Mutating a nanobody against a WYL domain-containing protein

The target is a WYL domain-containing protein from Cryobacterium, possibly a single domain of it.

Target sequence: MSALEQATVDQVTVNLTYTAAEGQTTRREVEPMIFALTAGQWKLVAWCRLREGIRWFALTRIQRATVTRHPCTGHQIEEIGKPPTLAHSVHF

Starting nanobody, numbered sequentially along the chain: QVQLQESGGGLVQAGGSLRLSCAASGSPFVPNGMGWYRQAPGKQREFVAISLVFTTEYAGSVKGRFTISRDNAKNTVYLQMNSLEPEDTAVYYCNVKLLGREYWGQGTQVTVSA

The two are predicted to dock like this:
């Protein structure tokens, strides 16, 4: 957890091993942006480089986070929309 | 767009305590980090403490004497400063980190007399 928070402050990318609600586990490089509390659950809001879009990752579904040295591209806070419903938060 | 309001500075005798506050407005999100830096006359600004979302960090010179905390509902960070020493005399600046940007308060003077 502390490494993920520091990467978010330092604006470097993170490789996430993430398990969707359906049970599929995948790995992706993300640009961490903010942490948000929605419906009682903490989420990492990040730009997913694979999907080229902003995704909301439930912290409880992040199996591993490995900090890289790759700088984030600087996506803006205004790009962050409303939090997705629970069903949407599990898609990649 | 993020605006910071600092308070709590002043003059105190050595061994005394002060509590600094800094409220952030203009963001609907919890900042990535909220903390404090300080600058004494003729010195470079130096790190004091930061509250990340779930963890905290302190400069070695203030560990055990200063405690940082935050109230995410108010987007406000606090610095409880105990056992103050004259070497703690400085202008203290609130610092907020959000999406790779830094926002700074105007600074509040803390003066610790012998």
């Amino acid at each position: 957890m502390s490494a993920l928070e520091q990467a978010t402050v330092d604006q470097v990318t993170v490789n996430l091993t993430y398990t969707a609600a359906e049970g599929q586990t995948t790995r992706r490089e993300v640009e961490p942006m903010i942490f948000a509390l929605t419906a009682g659950q903490w989420k990492l809001v990040a730009w997913c480089r694979l999907r080229e879009g902003i995704r909301w990752f439930a912290l409880t579904r992040i199996q591993r986070a490995t900090v890289t040295r790759h700088p984030c591209t600087g996506h803006q806070i205004e790009e962050i929309g409303k939090p997705p419903t629970l069903a949407h938060s599990v898609h990649f | 767009q993020v605006q910071l309001q600092e308070s709590g500075g002043g003059l105190v005798q050595a061994g005394g305590s002060l509590r600094l506050s800094c409220a952030a407005s203009g963001s609907p999100f919890v900042p990535n980090g909220m903390g404090w830096y300080r600058q004494a006359p003729g010195k470079q600004r130096e790190f004091v403490a930061i509250s990340l979302v779930f963890t905290t960090e302190y400069a070695g010179s203030v560990k055990g004497r200063f405690t940082i905390s935050r109230d995410n509902a108010k987007n406000t960070v606090y610095l409880q400063m105990n056992s103050l020493e004259p070497e703690d005399t400085a202008v203290y600046y609130c610092n907020v980190k959000l999406l790779g940007r830094e926002y700074w308060g105007q600074g509040t003077q803390v003066t610790v007399s012998a």

All structures here are computed, and every statement about binding is a prediction drawn from a modeled interface, not a measurement.

The likely effect of Asn32Leu, in CDR1, is that binding gets weaker than in the starting design, our initial baseline. The binder's Asn32 rests against target Thr8 and hydrogen bonds to the backbone of target Met33. Leucine cannot make that bond and is bulkier, either of which may matter. The variant has no reliable modeled pose, and the baseline stands.

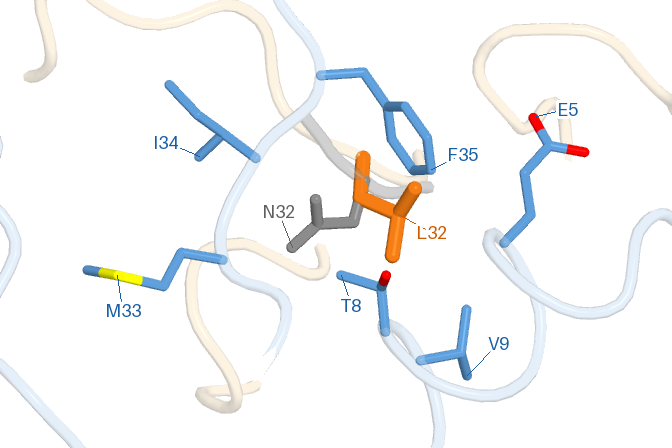
Asn32Leu near target Thr8, Met33 and Ile34, with the old side chain in gray, the new one in orange and target residues in blue. Throughout, dashed lines are the polar contacts of just the one model drawn; the discussion ignores those that don't recur across predictions.

Against the target, the Leu99Val variant is predicted to perform worse than the baseline. Leu99, in CDR3, lies against target Met33 and Ile77. Valine is also hydrophobic, but it is shorter and branches at the beta carbon, right beside the backbone, which may suit this loop poorly. No dependable pose emerges, and leucine stays.

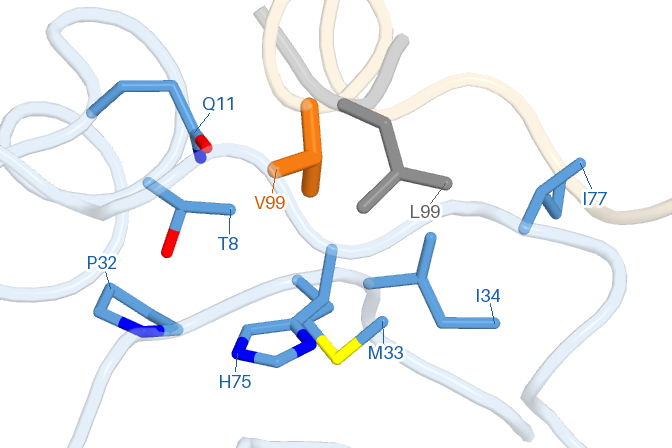
Leu99Val, with the variant laid onto the earlier pose, near target Met33, Ile34 and Ile77.

Consider Phe54His, in CDR2. Relative to the baseline, the predicted affinity is lowered. Phe54 touches target Met1, Glu5, Phe35, Trp42 and Leu59, and its backbone hydrogen bonds to Glu5. Histidine keeps a flat ring but brings polar nitrogens, which are probably unwelcome among these mostly hydrophobic neighbors. Its placement is uncertain, and the mutation is dropped.

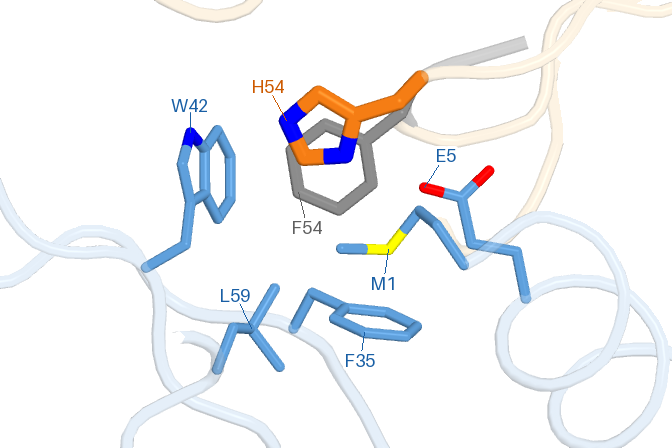
Phe54His among target Met1, Glu5, Phe35, Trp42 and Leu59.

What Phe54Met does, basically, is leave predicted binding as it was. Methionine reaches the same five target residues and keeps the backbone hydrogen bond to Glu5. This suggests that the pocket needs a sizable nonpolar side chain, though not necessarily an aromatic one. With no clear gain, the baseline keeps Phe54.

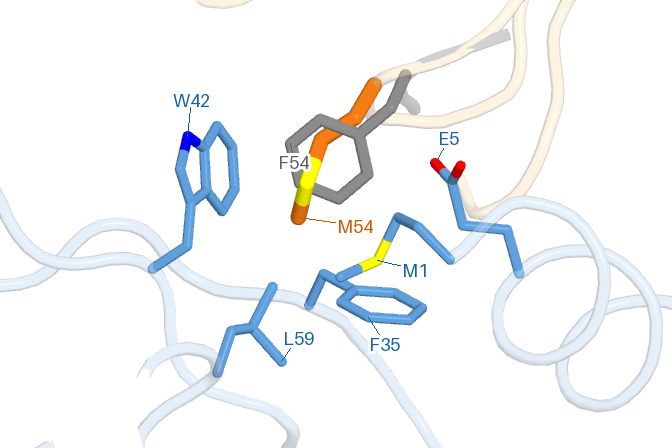
Phe54Met among target Met1, Glu5, Phe35, Trp42 and Leu59.

The likely effect of Gly100Glu, in CDR3, is that binding gets neither stronger nor weaker. Gly100 only grazes target Gln11. The variant binds in a different modeled pose, where Glu100 makes a backbone hydrogen bond to target Glu5 while the two negative charges sit close together. These effects might offset each other, but with the pose changed, the tie is hard to assign to any one contact. Glycine is retained.

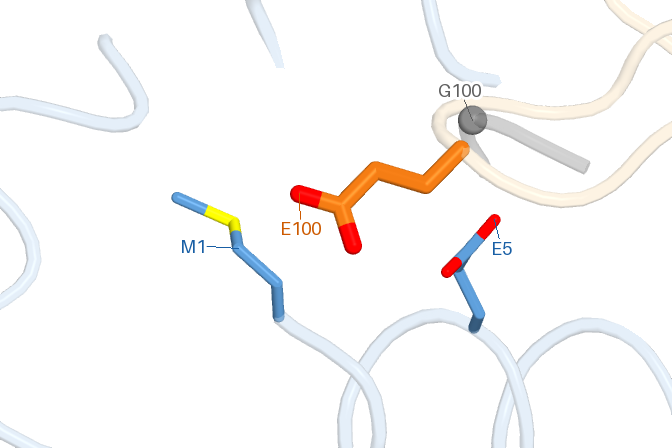
Gly100Glu, with the old binder laid onto the new pose, near target Met1 and Glu5.

The Leu98Pro variant is expected to perform worse against the target than the baseline. Leu98, in CDR3, makes a hydrophobic contact with target Ile77. Proline has less reach and restricts the backbone, so it may both lose that contact and bend the loop. The model cannot settle on a pose, and Leu98 remains.

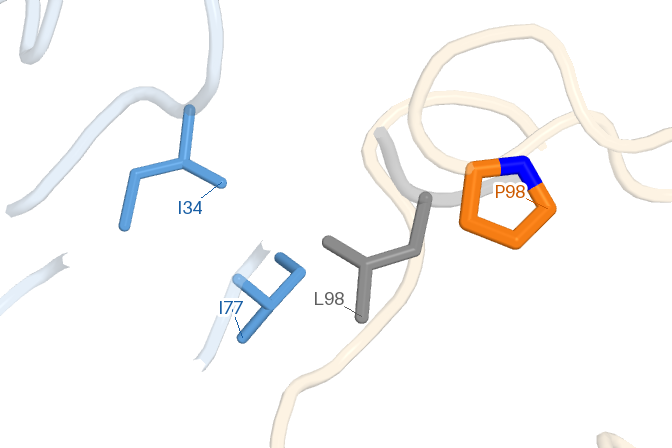
Leu98Pro beside target Ile34 and Ile77.

Consider Leu99Ile. The predicted affinity falls far below that of the baseline. Isoleucine has the same atoms as the leucine that meets target Met33 and Ile77, yet it yields no trustworthy pose and is not kept. Like valine, it is beta-branched, which points to shape near the backbone as the likely difficulty.

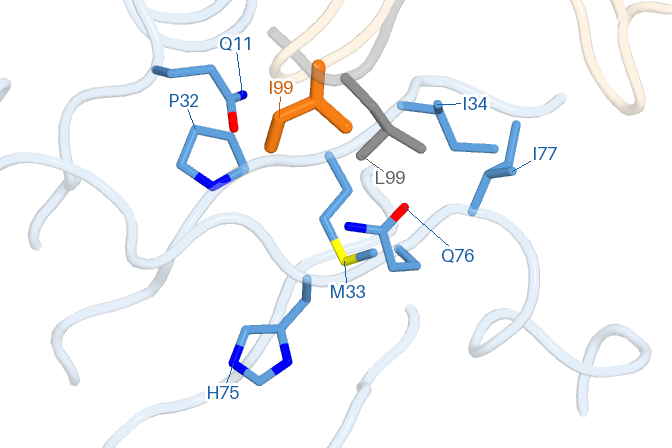
Leu99Ile, with the variant laid onto the earlier pose, near target Met33, Ile34 and Ile77.

What Val53Phe does, according to the model, is reduce binding. Val53, in CDR2, sits against target Phe35 and Trp42 and makes a backbone hydrogen bond to target Glu5. An aromatic ring might seem a natural partner for two others, but with binder Phe54 already touching both, there may be no room. The variant cannot be placed reliably, and valine stays.

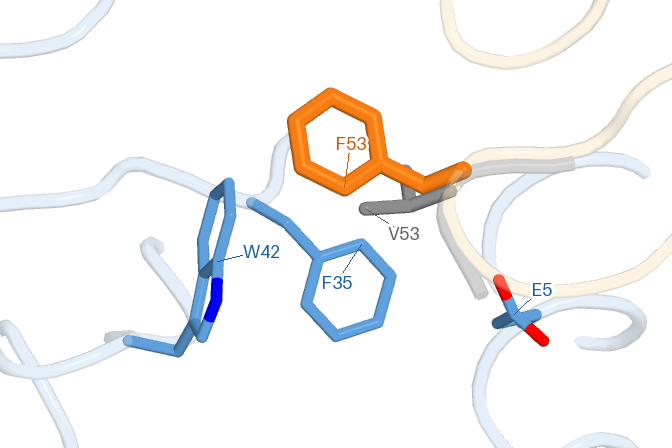
Val53Phe beside target Glu5, Phe35 and Trp42.

The likely effect of Glu57Lys, in CDR2, is that binding gets stronger. Glu57 only brushes target Gln6, and Lys57 has no consistent target contact in this design, so direct contacts do not explain the gain. Reversing the charge may make the nanobody a better electrostatic match for a surface bearing Glu5. Elsewhere, binder Asn32 trades its packing against target Thr8 for a hydrogen bond, Leu99 gains contact with target Ile34, and Thr55 loses its backbone hydrogen bond to Glu5. This design becomes the baseline.

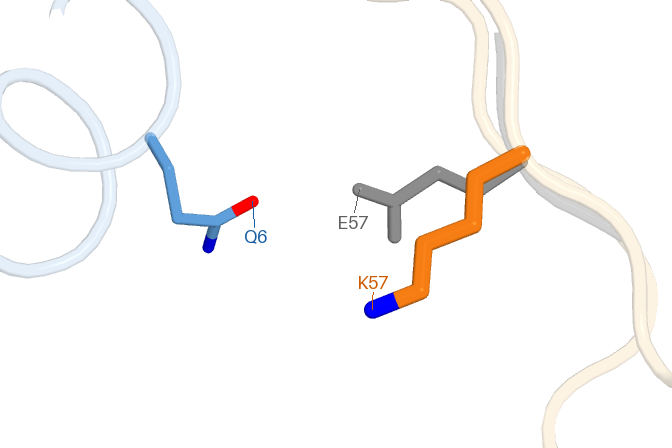
Glu57Lys near target Gln6.

Against the target, the Leu52Ile variant is predicted to perform worse than the new baseline. Either side chain at this CDR2 position lies against target Glu5. Binder Phe29 gains contact with target Trp56, and Thr55 regains its backbone bond to Glu5, while Asn32 picks up target Ile34 but loses its hydrogen bond to Thr8. These mixed shifts offer no clear explanation for the decline. Leucine is kept.

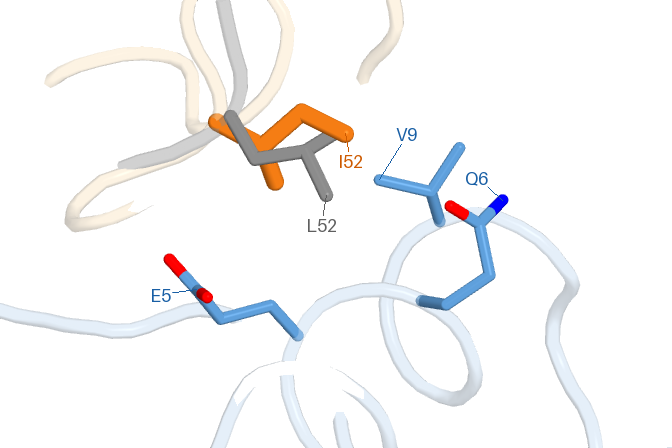
Leu52Ile beside target Glu5, Gln6 and Val9.

Consider Phe54Pro. Relative to the baseline, the predicted affinity is sharply lowered, and no credible pose is found. Proline is probably too short to fill the space among target Met1, Phe35, Trp42 and Leu59. It also lacks a backbone NH, which could disrupt the hydrogen bonding to target Glu5. Phe54 stays.

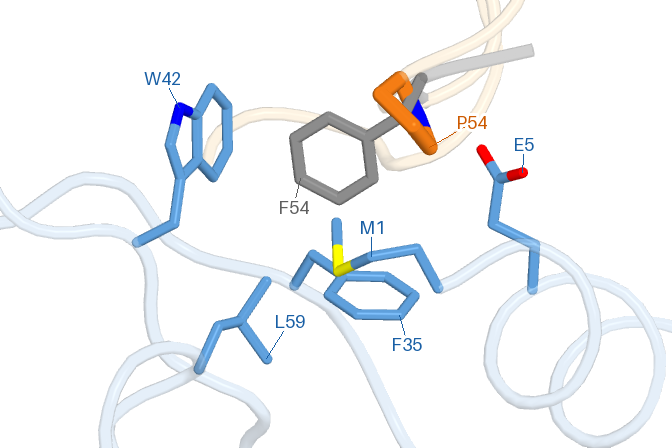
Phe54Pro among target Met1, Glu5, Phe35, Trp42 and Leu59.

What Leu99Gly does, basically, is boost predicted binding. Leu99 presses against target Met33, Ile34 and Ile77, whereas glycine only skims these residues and Gln11. Meanwhile, binder Arg101 gains a salt bridge with target Glu78. A plausible reading is that removing the side chain lets CDR3 settle into a better position, which would also fit the poor showing of valine and isoleucine, both of which crowd the backbone. The baseline now carries Glu57Lys + Leu99Gly.

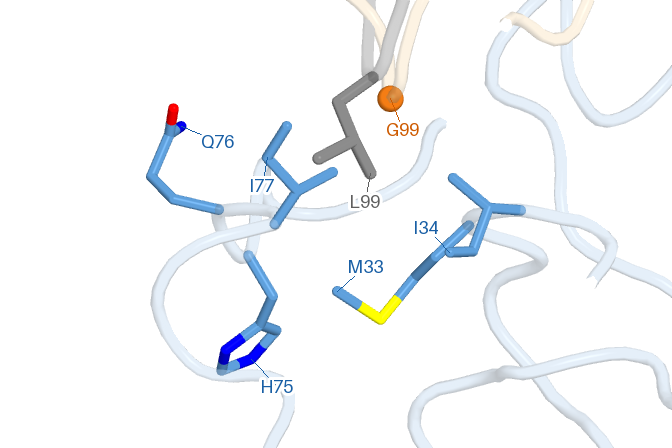
Leu99Gly near target Met33, Ile34 and Ile77.

The likely effect of Asn32Pro is that binding gets stronger. In the baseline, Asn32 hydrogen bonds to target Thr8 and the Met33 backbone and touches Ile34. Proline gives up both bonds and nestles against Thr8 and Ile34, while binder Leu52 gains contact with target Val9 and Thr55 with target Ser2. The asparagine's bonds are thus dispensable, so the earlier trouble with leucine may lie in its size or shape. Proline is compact and may also stiffen CDR1. It joins the baseline.

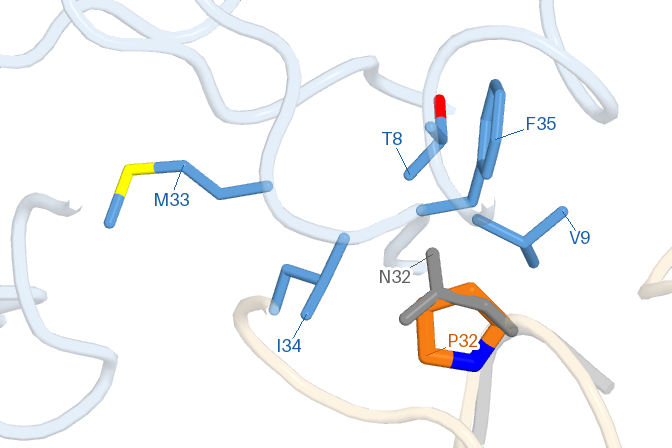
Asn32Pro beside target Thr8, Met33 and Ile34.

The Phe54Val variant is predicted to perform far worse against the target than the baseline. Valine keeps the backbone hydrogen bond to target Glu5, but of the five residues that phenylalanine lies against, it holds only Met1. Being nonpolar is apparently not enough: the side chain must also reach Phe35, Trp42 and Leu59, as methionine does. The mutation is set aside.

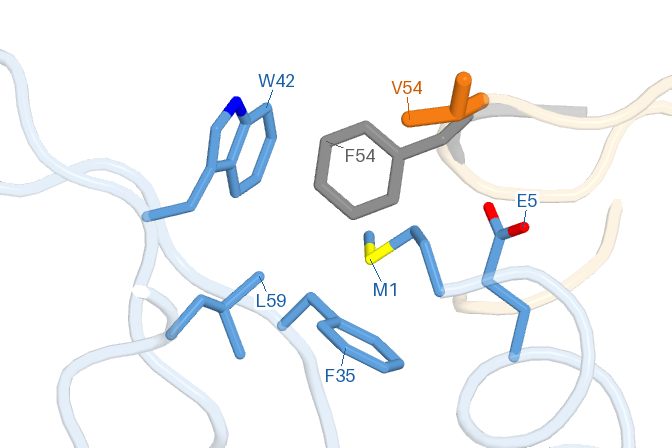
Phe54Val among target Met1, Glu5, Phe35, Trp42 and Leu59.

Consider Gly99Ala. Relative to the baseline, the predicted affinity is neither raised nor lowered. Glycine makes only glancing contact with target Gln11 and Ile77. Alanine's methyl group meets target Met33, while binder Thr55 loses its contact with Ser2. The position seems to tolerate a small side chain without profiting from it, and Gly99 remains.

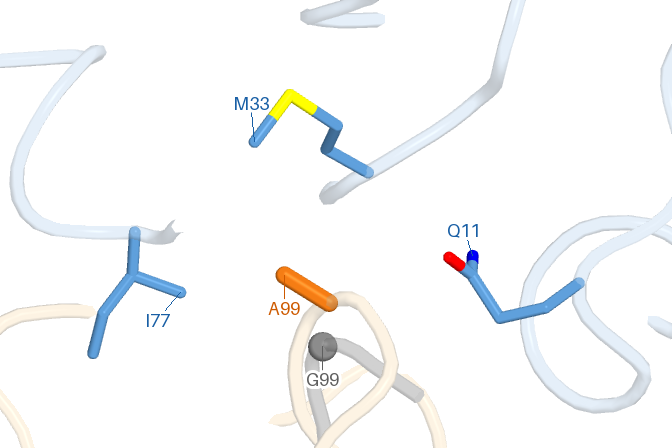
Gly99Ala near target Gln11, Met33 and Ile77.

What Thr55Lys does, in the model, is reduce binding. Thr55, in CDR2, touches target Ser2 and hydrogen bonds to target Glu5 through both its backbone and its side chain. Lysine keeps the Ser2 contact but loses both bonds, and forms no salt bridge in their place. A short, well-placed hydroxyl appears to serve Glu5 better than a long, flexible positive side chain. Threonine is retained.

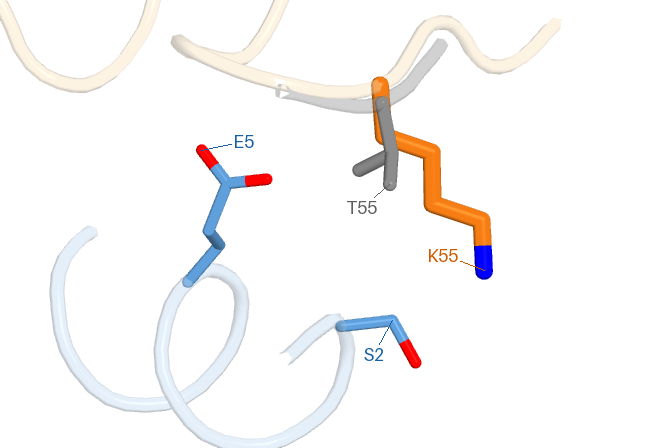
Thr55Lys beside target Ser2 and Glu5.

The best design overall is Asn32Pro + Glu57Lys + Leu99Gly. It is predicted to bind far better than the starting nanobody, with a confidently modeled interface in which Lys57 now hydrogen bonds to target Gln6.

Final sequence: QVQLQESGGGLVQAGGSLRLSCAASGSPFVPPGMGWYRQAPGKQREFVAISLVFTTKYAGSVKGRFTISRDNAKNTVYLQMNSLEPEDTAVYYCNVKLGGREYWGQGTQVTVSA

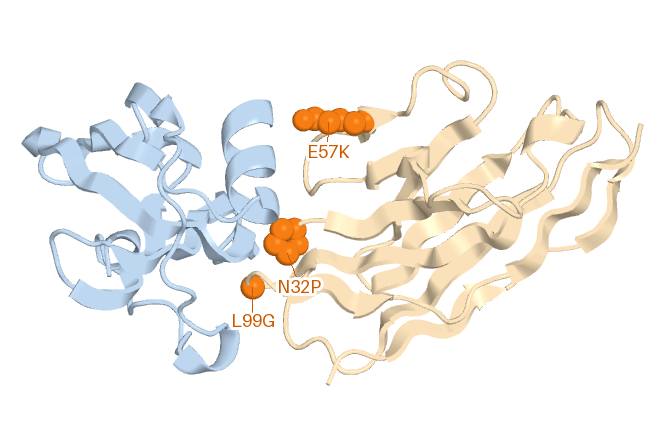
The whole final complex, with the target in pale blue, the binder in pale orange and the side chains that differ from the start as orange spheres.

For this target, the predictions favor an interface anchored by CDR2. Binder position 54 needs a large nonpolar side chain, phenylalanine or methionine, to reach target Met1, Phe35, Trp42 and Leu59. Beside it, valine is favored at 53 and leucine at 52. Target Glu5 takes backbone hydrogen bonds from binder residues 53 to 55 and another from the Thr55 hydroxyl, and lysine is preferred to glutamate at 57.

Around target Ile34 and Ile77, the predictions favor compact proline at binder position 32, leucine at 98 and glycine or alanine at 99. Binder Phe29 covers target Ile34, Ile77 and Ile80, Lys97 lies against target Val9, and Arg101 pairs with target Gln76 and Glu78, although none of these three is tested by mutation. The changes to avoid, by the same predictions, are short or polar residues at 54, a bulky ring at 53, beta-branched residues at 52 or 99, leucine at 32, proline at 98 and lysine at 55.